Our starting design is a nanobody, modelled against a DUF3168 domain-containing protein from Nitratireductor, where it lies across a helical surface and the neighbouring loops.

Here is the target: MLDAAFELQKAVFGALAADVALTGALGGAKLYDLAPARTAYPYVMFGPASAHDWSTDTEEGSEHFFTVNVWSNGKGRREALQLMDRIDTVLKGSSLPVAGHQLVNLRREGSEIRFDEDLIAYHGLMRFRAVIEPV

And here is the starting binder: QVQLQESGGGLVQAGGSLRLSCAASGSTSNLFLMGWYRQAPGKEREQVAGITNGGITGYADSVKGRFTISRDNDTVYLQMNSLKPEDTAVYYCAAIEFFLRSSGDPVDYWGQGTQVTVSS

Folding the sequences together gives this model.
């Protein structure tokens, strides 16, 4: 289960980092597990994740929740929204190789955008759910 | 530290082909994404193609269908077919480690570049 979560994160990071439209809009592969201090906007950061047993009587499996976070200091929400739309497109359309596992399903379950007054930046939050089985 | 060494550049007629190679050496175990950027005179450096160690690939729209990126361990290749004069640029190999990026820079390692010139 923890091994599946790590491989899922690697697969998601890889799909996003390889997408030239997304990395072009970010100014490079600005995708982080934990963004360094003073990282220039925009950038993408992986957020909290959880994993739960999702076994059936006949198959072992796990359910994974994770977030993808967009940070933008543009003049309004447009940059953040454009980045979020591209992320959704990439992950919706990608066959993600999760090493040693079978990705059964990956869906975006919600998104929101807020202006963070302390950081003076827009925060786009995207929530995803994945179901993974061992191979 | 990681060093990247490009090879395979040169002069070619429009419509021709070239294959670029990039060999990574040094502490390469954490390299996750490798790829190619290019910079034409007077223009900003742009990403051309990338490939992960899991085989996920991505291409700029301007090269889709003509260029193919592939990877064999720590060596990445760019097969460039149907070359056009607008493909003339210095091509740079780039590599990104998966963990603990300290500076927020978009690329962790750059090669020195190899010139590709496409004549009409």
């Amino acid at each position: 289960m923890l091994d599946a979560a790590f491989e899922l994160q690697k697969a998601v990071f890889g799909a996003l980092a390889a997408d030239v439209a997304l990395t072009g809009a970010l100014g490079g592969a600005k995708l982080y597990d934990l963004a360094p201090a003073r990282t220039a906007y925009p950038y993408v950061m992986f957020g909290p994740a959880s994993a739960h047993d999702w076994s059936t009587d006949t198959e072992e499996g796990s359910e994974h929740f994770f977030t993808v976070n967009v940070w933008s200091n543009g003049k309004g929400r447009r940059e953040a929204l454009q980045l979020m739309d591209r992320i959704d497109t990439v992950l919706k359309g990608s066959s993600l190789p999760v090493a040693g596992h079978q990705l059964v399903n990956l869906r975006r379950e919600g998104s929101e955008i807020r202006f963070d007054e302390d950081l003076i930046a827009y925060h786009g939050l995207m929530r995803f759910r994945a179901v993974i089985e061992p191979v | 530290q990681v060093q990247l060494q490009e090879s395979g550049g040169g002069l070619v007629q429009a419509g021709g082909s070239l294959r670029l190679s990039c060999a990574a050496s040094g502490s390469t175990s954490n390299l996750f994404l490798m790829g190619w950027y290019r910079q034409a005179p007077g223009k900003e450096r742009e990403q051309v193609a990338g490939i992960t160690n899991g085989g996920i690939t991505g291409y700029a729209d301007s090269v889709k269908g003509r260029f193919t990126i592939s990877r064999d361990n720590d060596t990445v290749y760019l097969q460039m077919n149907s070359l056009k004069p607008e493909d003339t640029a210095v091509y740079y190999c780039a590599a990104i480690e998966f963990f603990l990026r300290s500076s927020g820079d978009p690329v962790d390692y750059w090669g020195q570049g190899t010139q590709v010139t496409v004549s009409s």

Every structure we discuss is a prediction, and every verdict on binding is computed from those structures rather than measured. Numbering runs sequentially along each chain, not by an antibody scheme.

In the binder's CDR1, F32 rests against target K10, F13 and G14, and L33 against target A17 and A18. Framework Q47 meets target V20 and hydrogen-bonds to T23. CDR2 covers target G14, A15 and P97, while CDR3 reaches target F6 and K10 and the loop from G28 to Y32.

## Design 1: I56M, F99V, G104V

We begin with I56->M/F99->V/G104->V. Binder I56 touches target A15 and P97, F99 touches target F6, and the G104 backbone hydrogen-bonds to target Y32.

The combination is predicted to be deleterious. No reliable binding pose emerges, and we cannot apportion blame among the swaps.

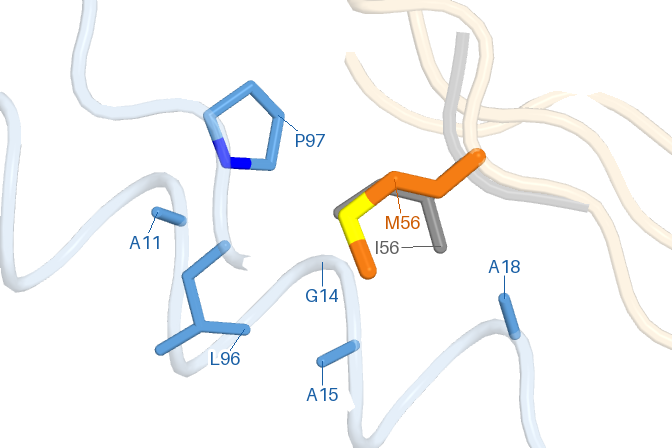
I56->M near target A15 and P97, with the old side chain gray, the new one orange and target residues blue. In every panel, a dashed line is a polar contact in that particular model; only those that persist from model to model count as bonds in the text.

## Design 2: F98Y, D105Y

Next comes F98->Y/D105->Y. Binder F98 leans on target F6 and K10, while D105 has no consistent partner.

This pair is also predicted to be deleterious. The binder's placement becomes uncertain, so contacts cannot tell us why.

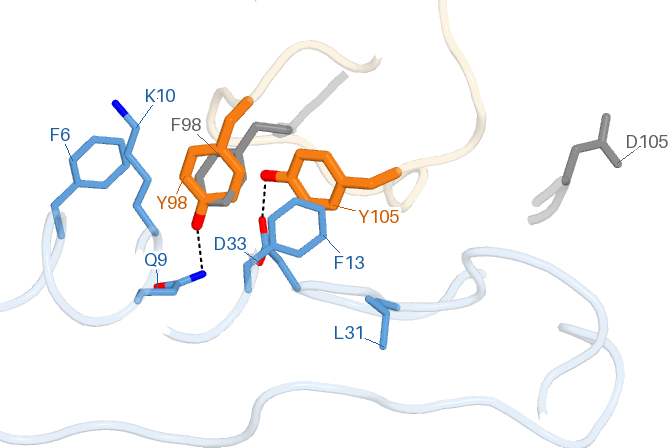
F98->Y/D105->Y, with target F6, K10, L31 and D33.

## Design 3: F98I, D108V

Now take F98->I/D108->V, which replaces the same ring beside target F6 and K10, along with an aspartate that makes no lasting contact.

Again the prediction is deleterious, with no dependable pose to inspect.

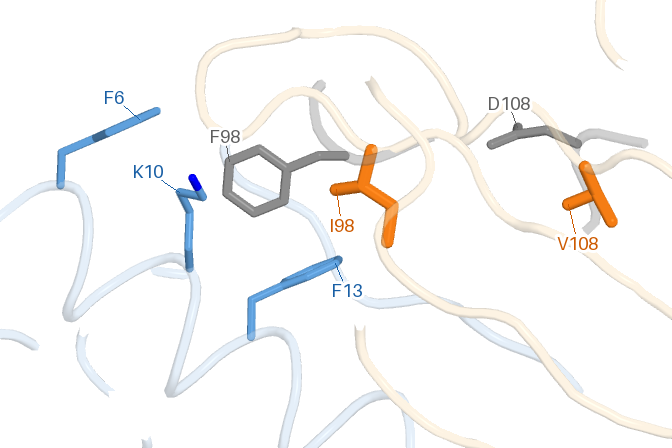
F98->I/D108->V, with target F6, K10 and F13.

## Design 4: L33I, I56L, P106Y

With L33->I/I56->L/P106->Y, every CDR changes. Binder L33 sits against target A17 and A18, I56 against target A15 and P97, and P106 against target G28.

Together the swaps are predicted to be deleterious. The binding geometry is unresolved, and no single swap can be held responsible.

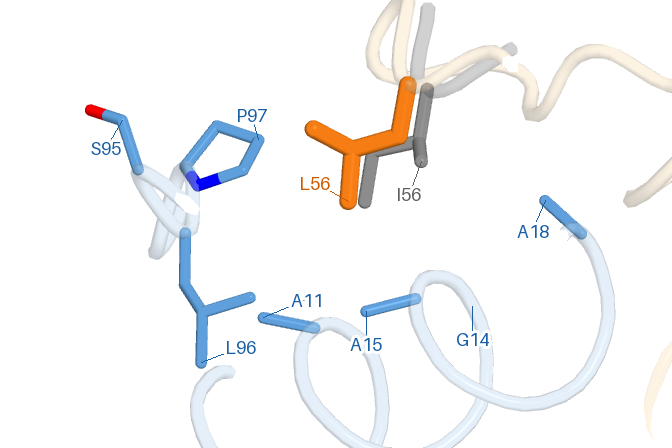
I56->L, with target G14, A15 and P97.

## Design 5: G58M

G58->M adds a long side chain where the binder only grazes target A18 and V20.

The predicted effect is deleterious. There may be too little room for methionine, though without a trustworthy pose that remains a guess.

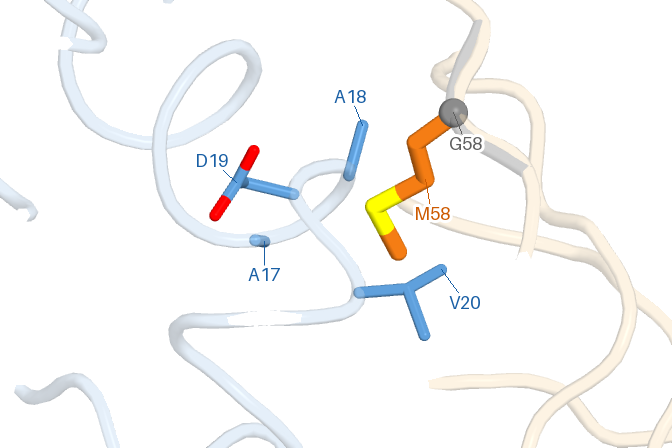
G58->M laid onto the starting pose, near target A18 and V20.

## Design 6: F99S

F99->S trades the binder ring touching target F6 for a small polar group.

It is predicted to be deleterious, and the binder finds no convincing placement. Because this swap stands alone, it suggests that the ring's packing matters. The starting design is still the current lead.

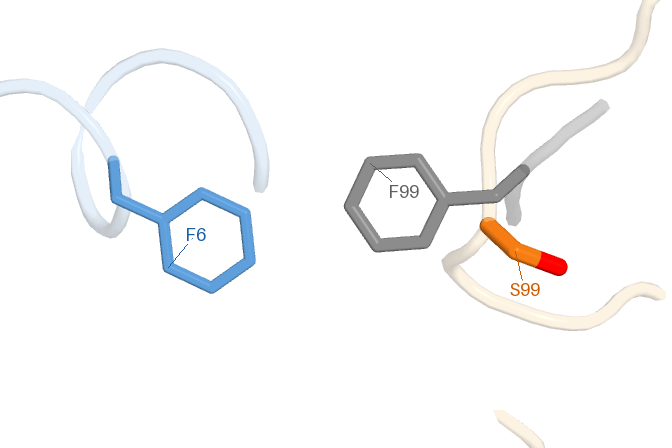
F99->S beside target F6.

## Design 7: G54L

G54->L puts a hydrophobic side chain on a CDR2 residue that just brushes target P97.

This swap is predicted to be strongly beneficial. Leucine settles against target K10, A11 and P97, plausibly burying surface that glycine leaves open. CDR3 adjusts too: the backbone hydrogen bond to target Y32 passes from binder G104 to S103, and P106 exchanges its contact with target G28 for a backbone-to-backbone hydrogen bond with target A29. We carry this forward as the current lead.

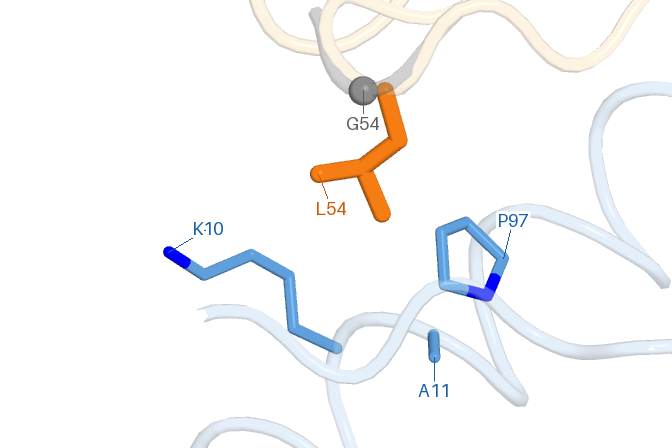
G54->L, with target K10, A11 and P97.

## Design 8: T52K, F99E, G104L

On that background comes T52->K/F99->E/G104->L. Binder T52 touches target G14, and F99 now spans target F6, Q9, K10 and F13. Binder G104 skims target K30, Y32, P36 and T39.

The prediction is strongly deleterious, with no reliable pose. Putting charges at two packing positions could be costly, but the swaps are not tested separately.

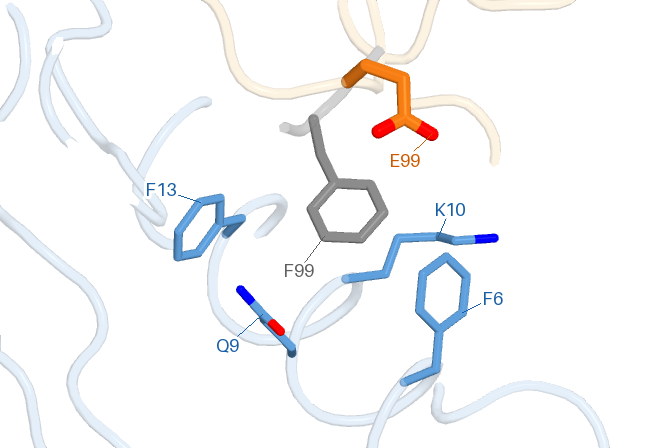
F99->E laid onto the current lead's pose, with target F6, Q9, K10 and F13.

## Design 9: Y59V

Y59->V shrinks a binder residue that has only a glancing contact with target V20.

It is predicted to be strongly deleterious. Valine keeps that faint contact, so the local picture explains little. Elsewhere, binder L54 and F99 lose target K10 and binder L100 loses target D33, although binder L33 and F98 gain contacts. The effect may be indirect, through the seating of the loops.

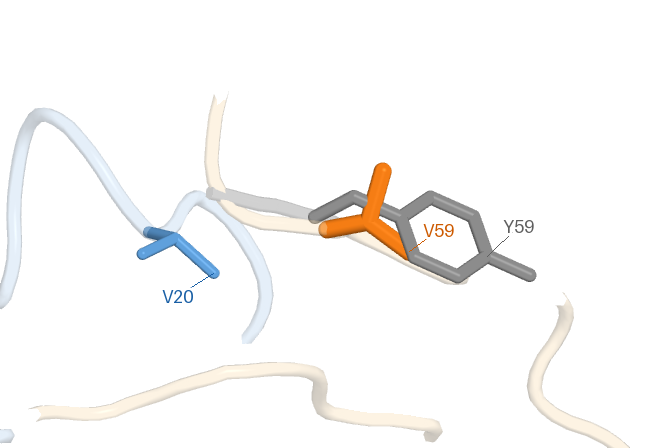
Y59->V beside target V20.

## Design 10: N53D, I56V

Consider N53->D/I56->V. Binder N53 has no regular partner, while I56 lies against target G14, A15 and P97.

The pair is predicted to be beneficial, and joins L54 in the current lead. D53 forms a salt bridge with target K10. Binder V56 and L54 now pack only against target P97, and binder L33 picks up target A18. The charge pairing may outweigh the lost packing, though neither swap is isolated.

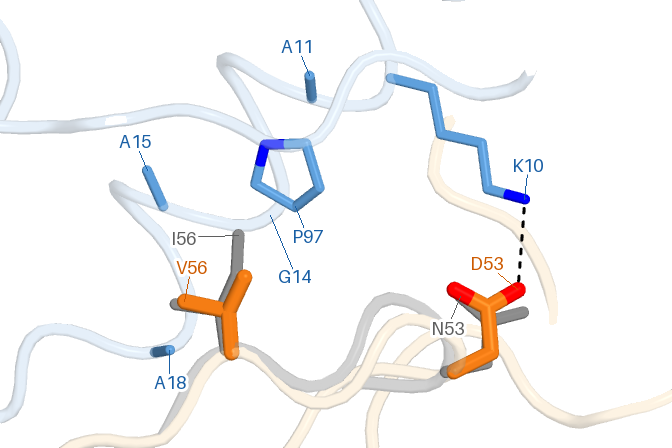
N53->D/I56->V, with target K10, A15 and P97.

## Design 11: S102G

S102->G removes a small CDR3 side chain at the fringe of target P36.

Here the predicted effect is strongly deleterious. Glycine stays near P36, but the backbone hydrogen bonds from binder S103 and P106 to target Y32 and A29 disappear. Binder F99 loses target K10, while F98 gains target F6 and K10. Perhaps glycine's flexibility lets the loop slip out of register.

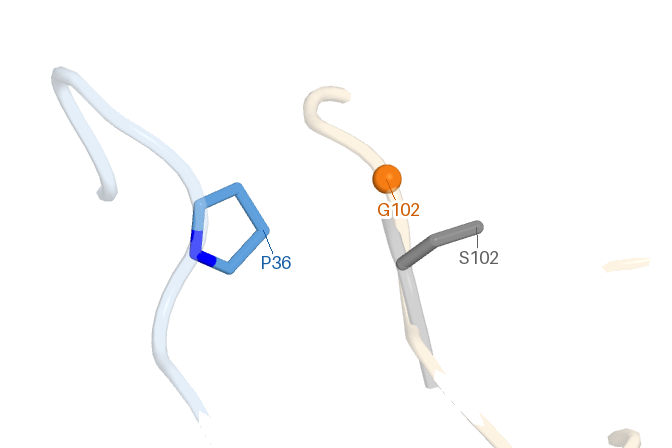
S102->G beside target P36.

## Design 12: F32L, D53S, L54D

Now we have F32->L/D53->S/L54->D. Binder F32 covers target K10, F13 and G14, D53 pairs with that same lysine, and L54 meets target P97.

The set is predicted to be strongly deleterious. L32 and D54 keep their predecessors' partners, but S53 scarcely reaches the lysine. Binder F99 loses target Q9, K10 and F13, while binder I96 and F98 gain contacts. Losing the salt bridge is one plausible contributor.

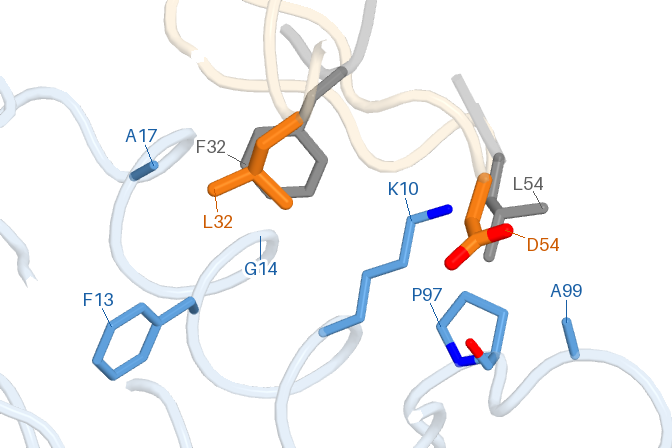
F32->L/L54->D, with target K10, F13, G14 and P97.

## Design 13: F98S

F98->S removes a binder ring that, in the current lead, has no persistent target contact.

The swap is predicted to be neutral. Serine likewise finds no partner, and binder I96 gains a contact with target A29. The ring seems dispensable in this background, and the current lead stays as it is.

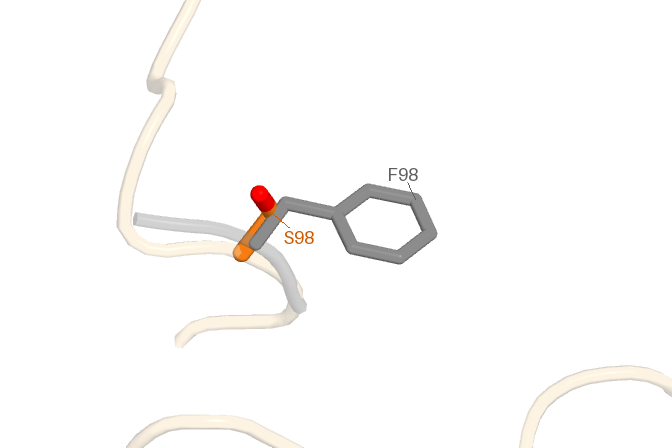
F98->S, with no target residue close enough to be drawn.

## Design 14: Y59V, S102D, G104A

Y59->V/S102->D/G104->A changes residues with only light contacts: binder Y59 with target V20, S102 with target P36, and G104 with target K30, Y32, P36 and T39.

This combination is predicted to be beneficial and becomes the current lead. V59 and D102 remain peripheral, A104 nestles against target T39, and binder F98 regains target F6. Alanine may add packing and steady the loop, but we cannot credit it alone. Notice that Y59->V, strongly deleterious by itself in an earlier background, is carried along here, so context seems to matter.

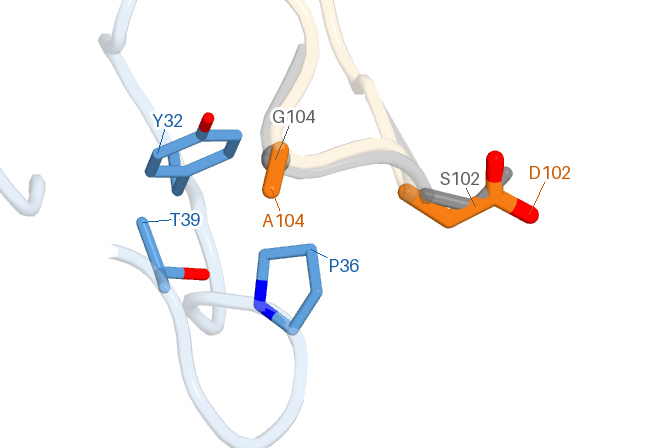
S102->D/G104->A, with target Y32, P36 and T39.

## Design 15: F32Y, S103L

Take F32->Y/S103->L. Binder F32 lies over target K10, F13 and G14, and the S103 backbone hydrogen-bonds to target Y32.

The prediction is strongly deleterious. The binder's new tyrosine keeps target K10 and F13 but loses G14, and L103 merely brushes target Y32 and P36. Binder R101 stops packing against target Y32, A104 leaves target T39, and P106 touches target A29 without its hydrogen bond. Added bulk may unseat CDR3, though either swap could contribute.

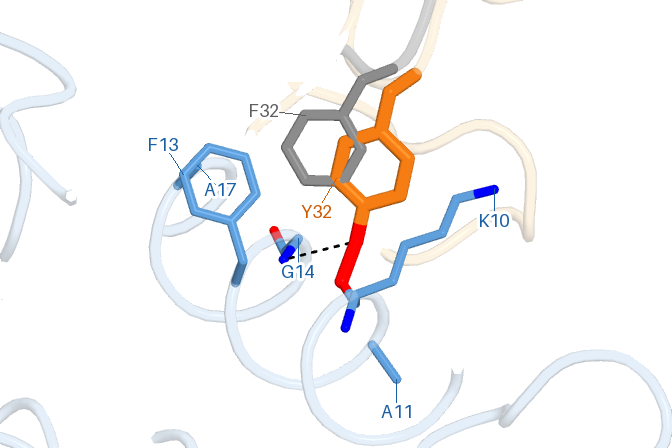
Binder F32->Y, with target K10, F13 and G14.

## What the target wants

The best overall is design 14, predicted to bind far better than the start. It carries N53->D/G54->L/I56->V/Y59->V/S102->D/G104->A, and its interface is modelled with confidence.

Here is its sequence: QVQLQESGGGLVQAGGSLRLSCAASGSTSNLFLMGWYRQAPGKEREQVAGITDLGVTGVADSVKGRFTISRDNDTVYLQMNSLKPEDTAVYYCAAIEFFLRDSADPVDYWGQGTQVTVSS

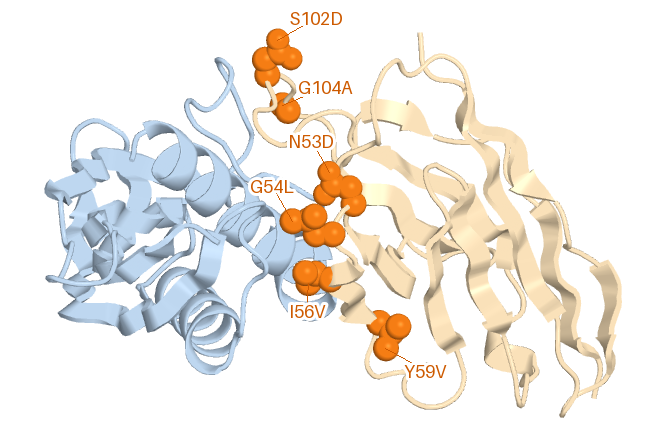
The final complex, with the target pale blue, the binder pale orange and side chains that differ from the start as orange spheres.

Along the target's helical face, from F6 to A18, the predictions favor hydrophobic cover: phenylalanines at binder positions 32 and 99, with L33 alongside. In CDR2 they favor leucine at 54 against target P97, the clearest single gain, and appear to favor an acidic residue at 53 opposite target K10.

At the target's loops, they favor a CDR3 shape that preserves the hydrogen bonds from binder R101 and P106 to target A29 and from binder S103 to target Y32, with a small residue at 104 against target T39.

They argue against a small polar residue at binder position 99, methionine at 58 and glycine at 102. More tentatively, since those swaps come in combinations, they discourage bulk at 103 or 104 and charge at the packing positions 52, 54 and 99.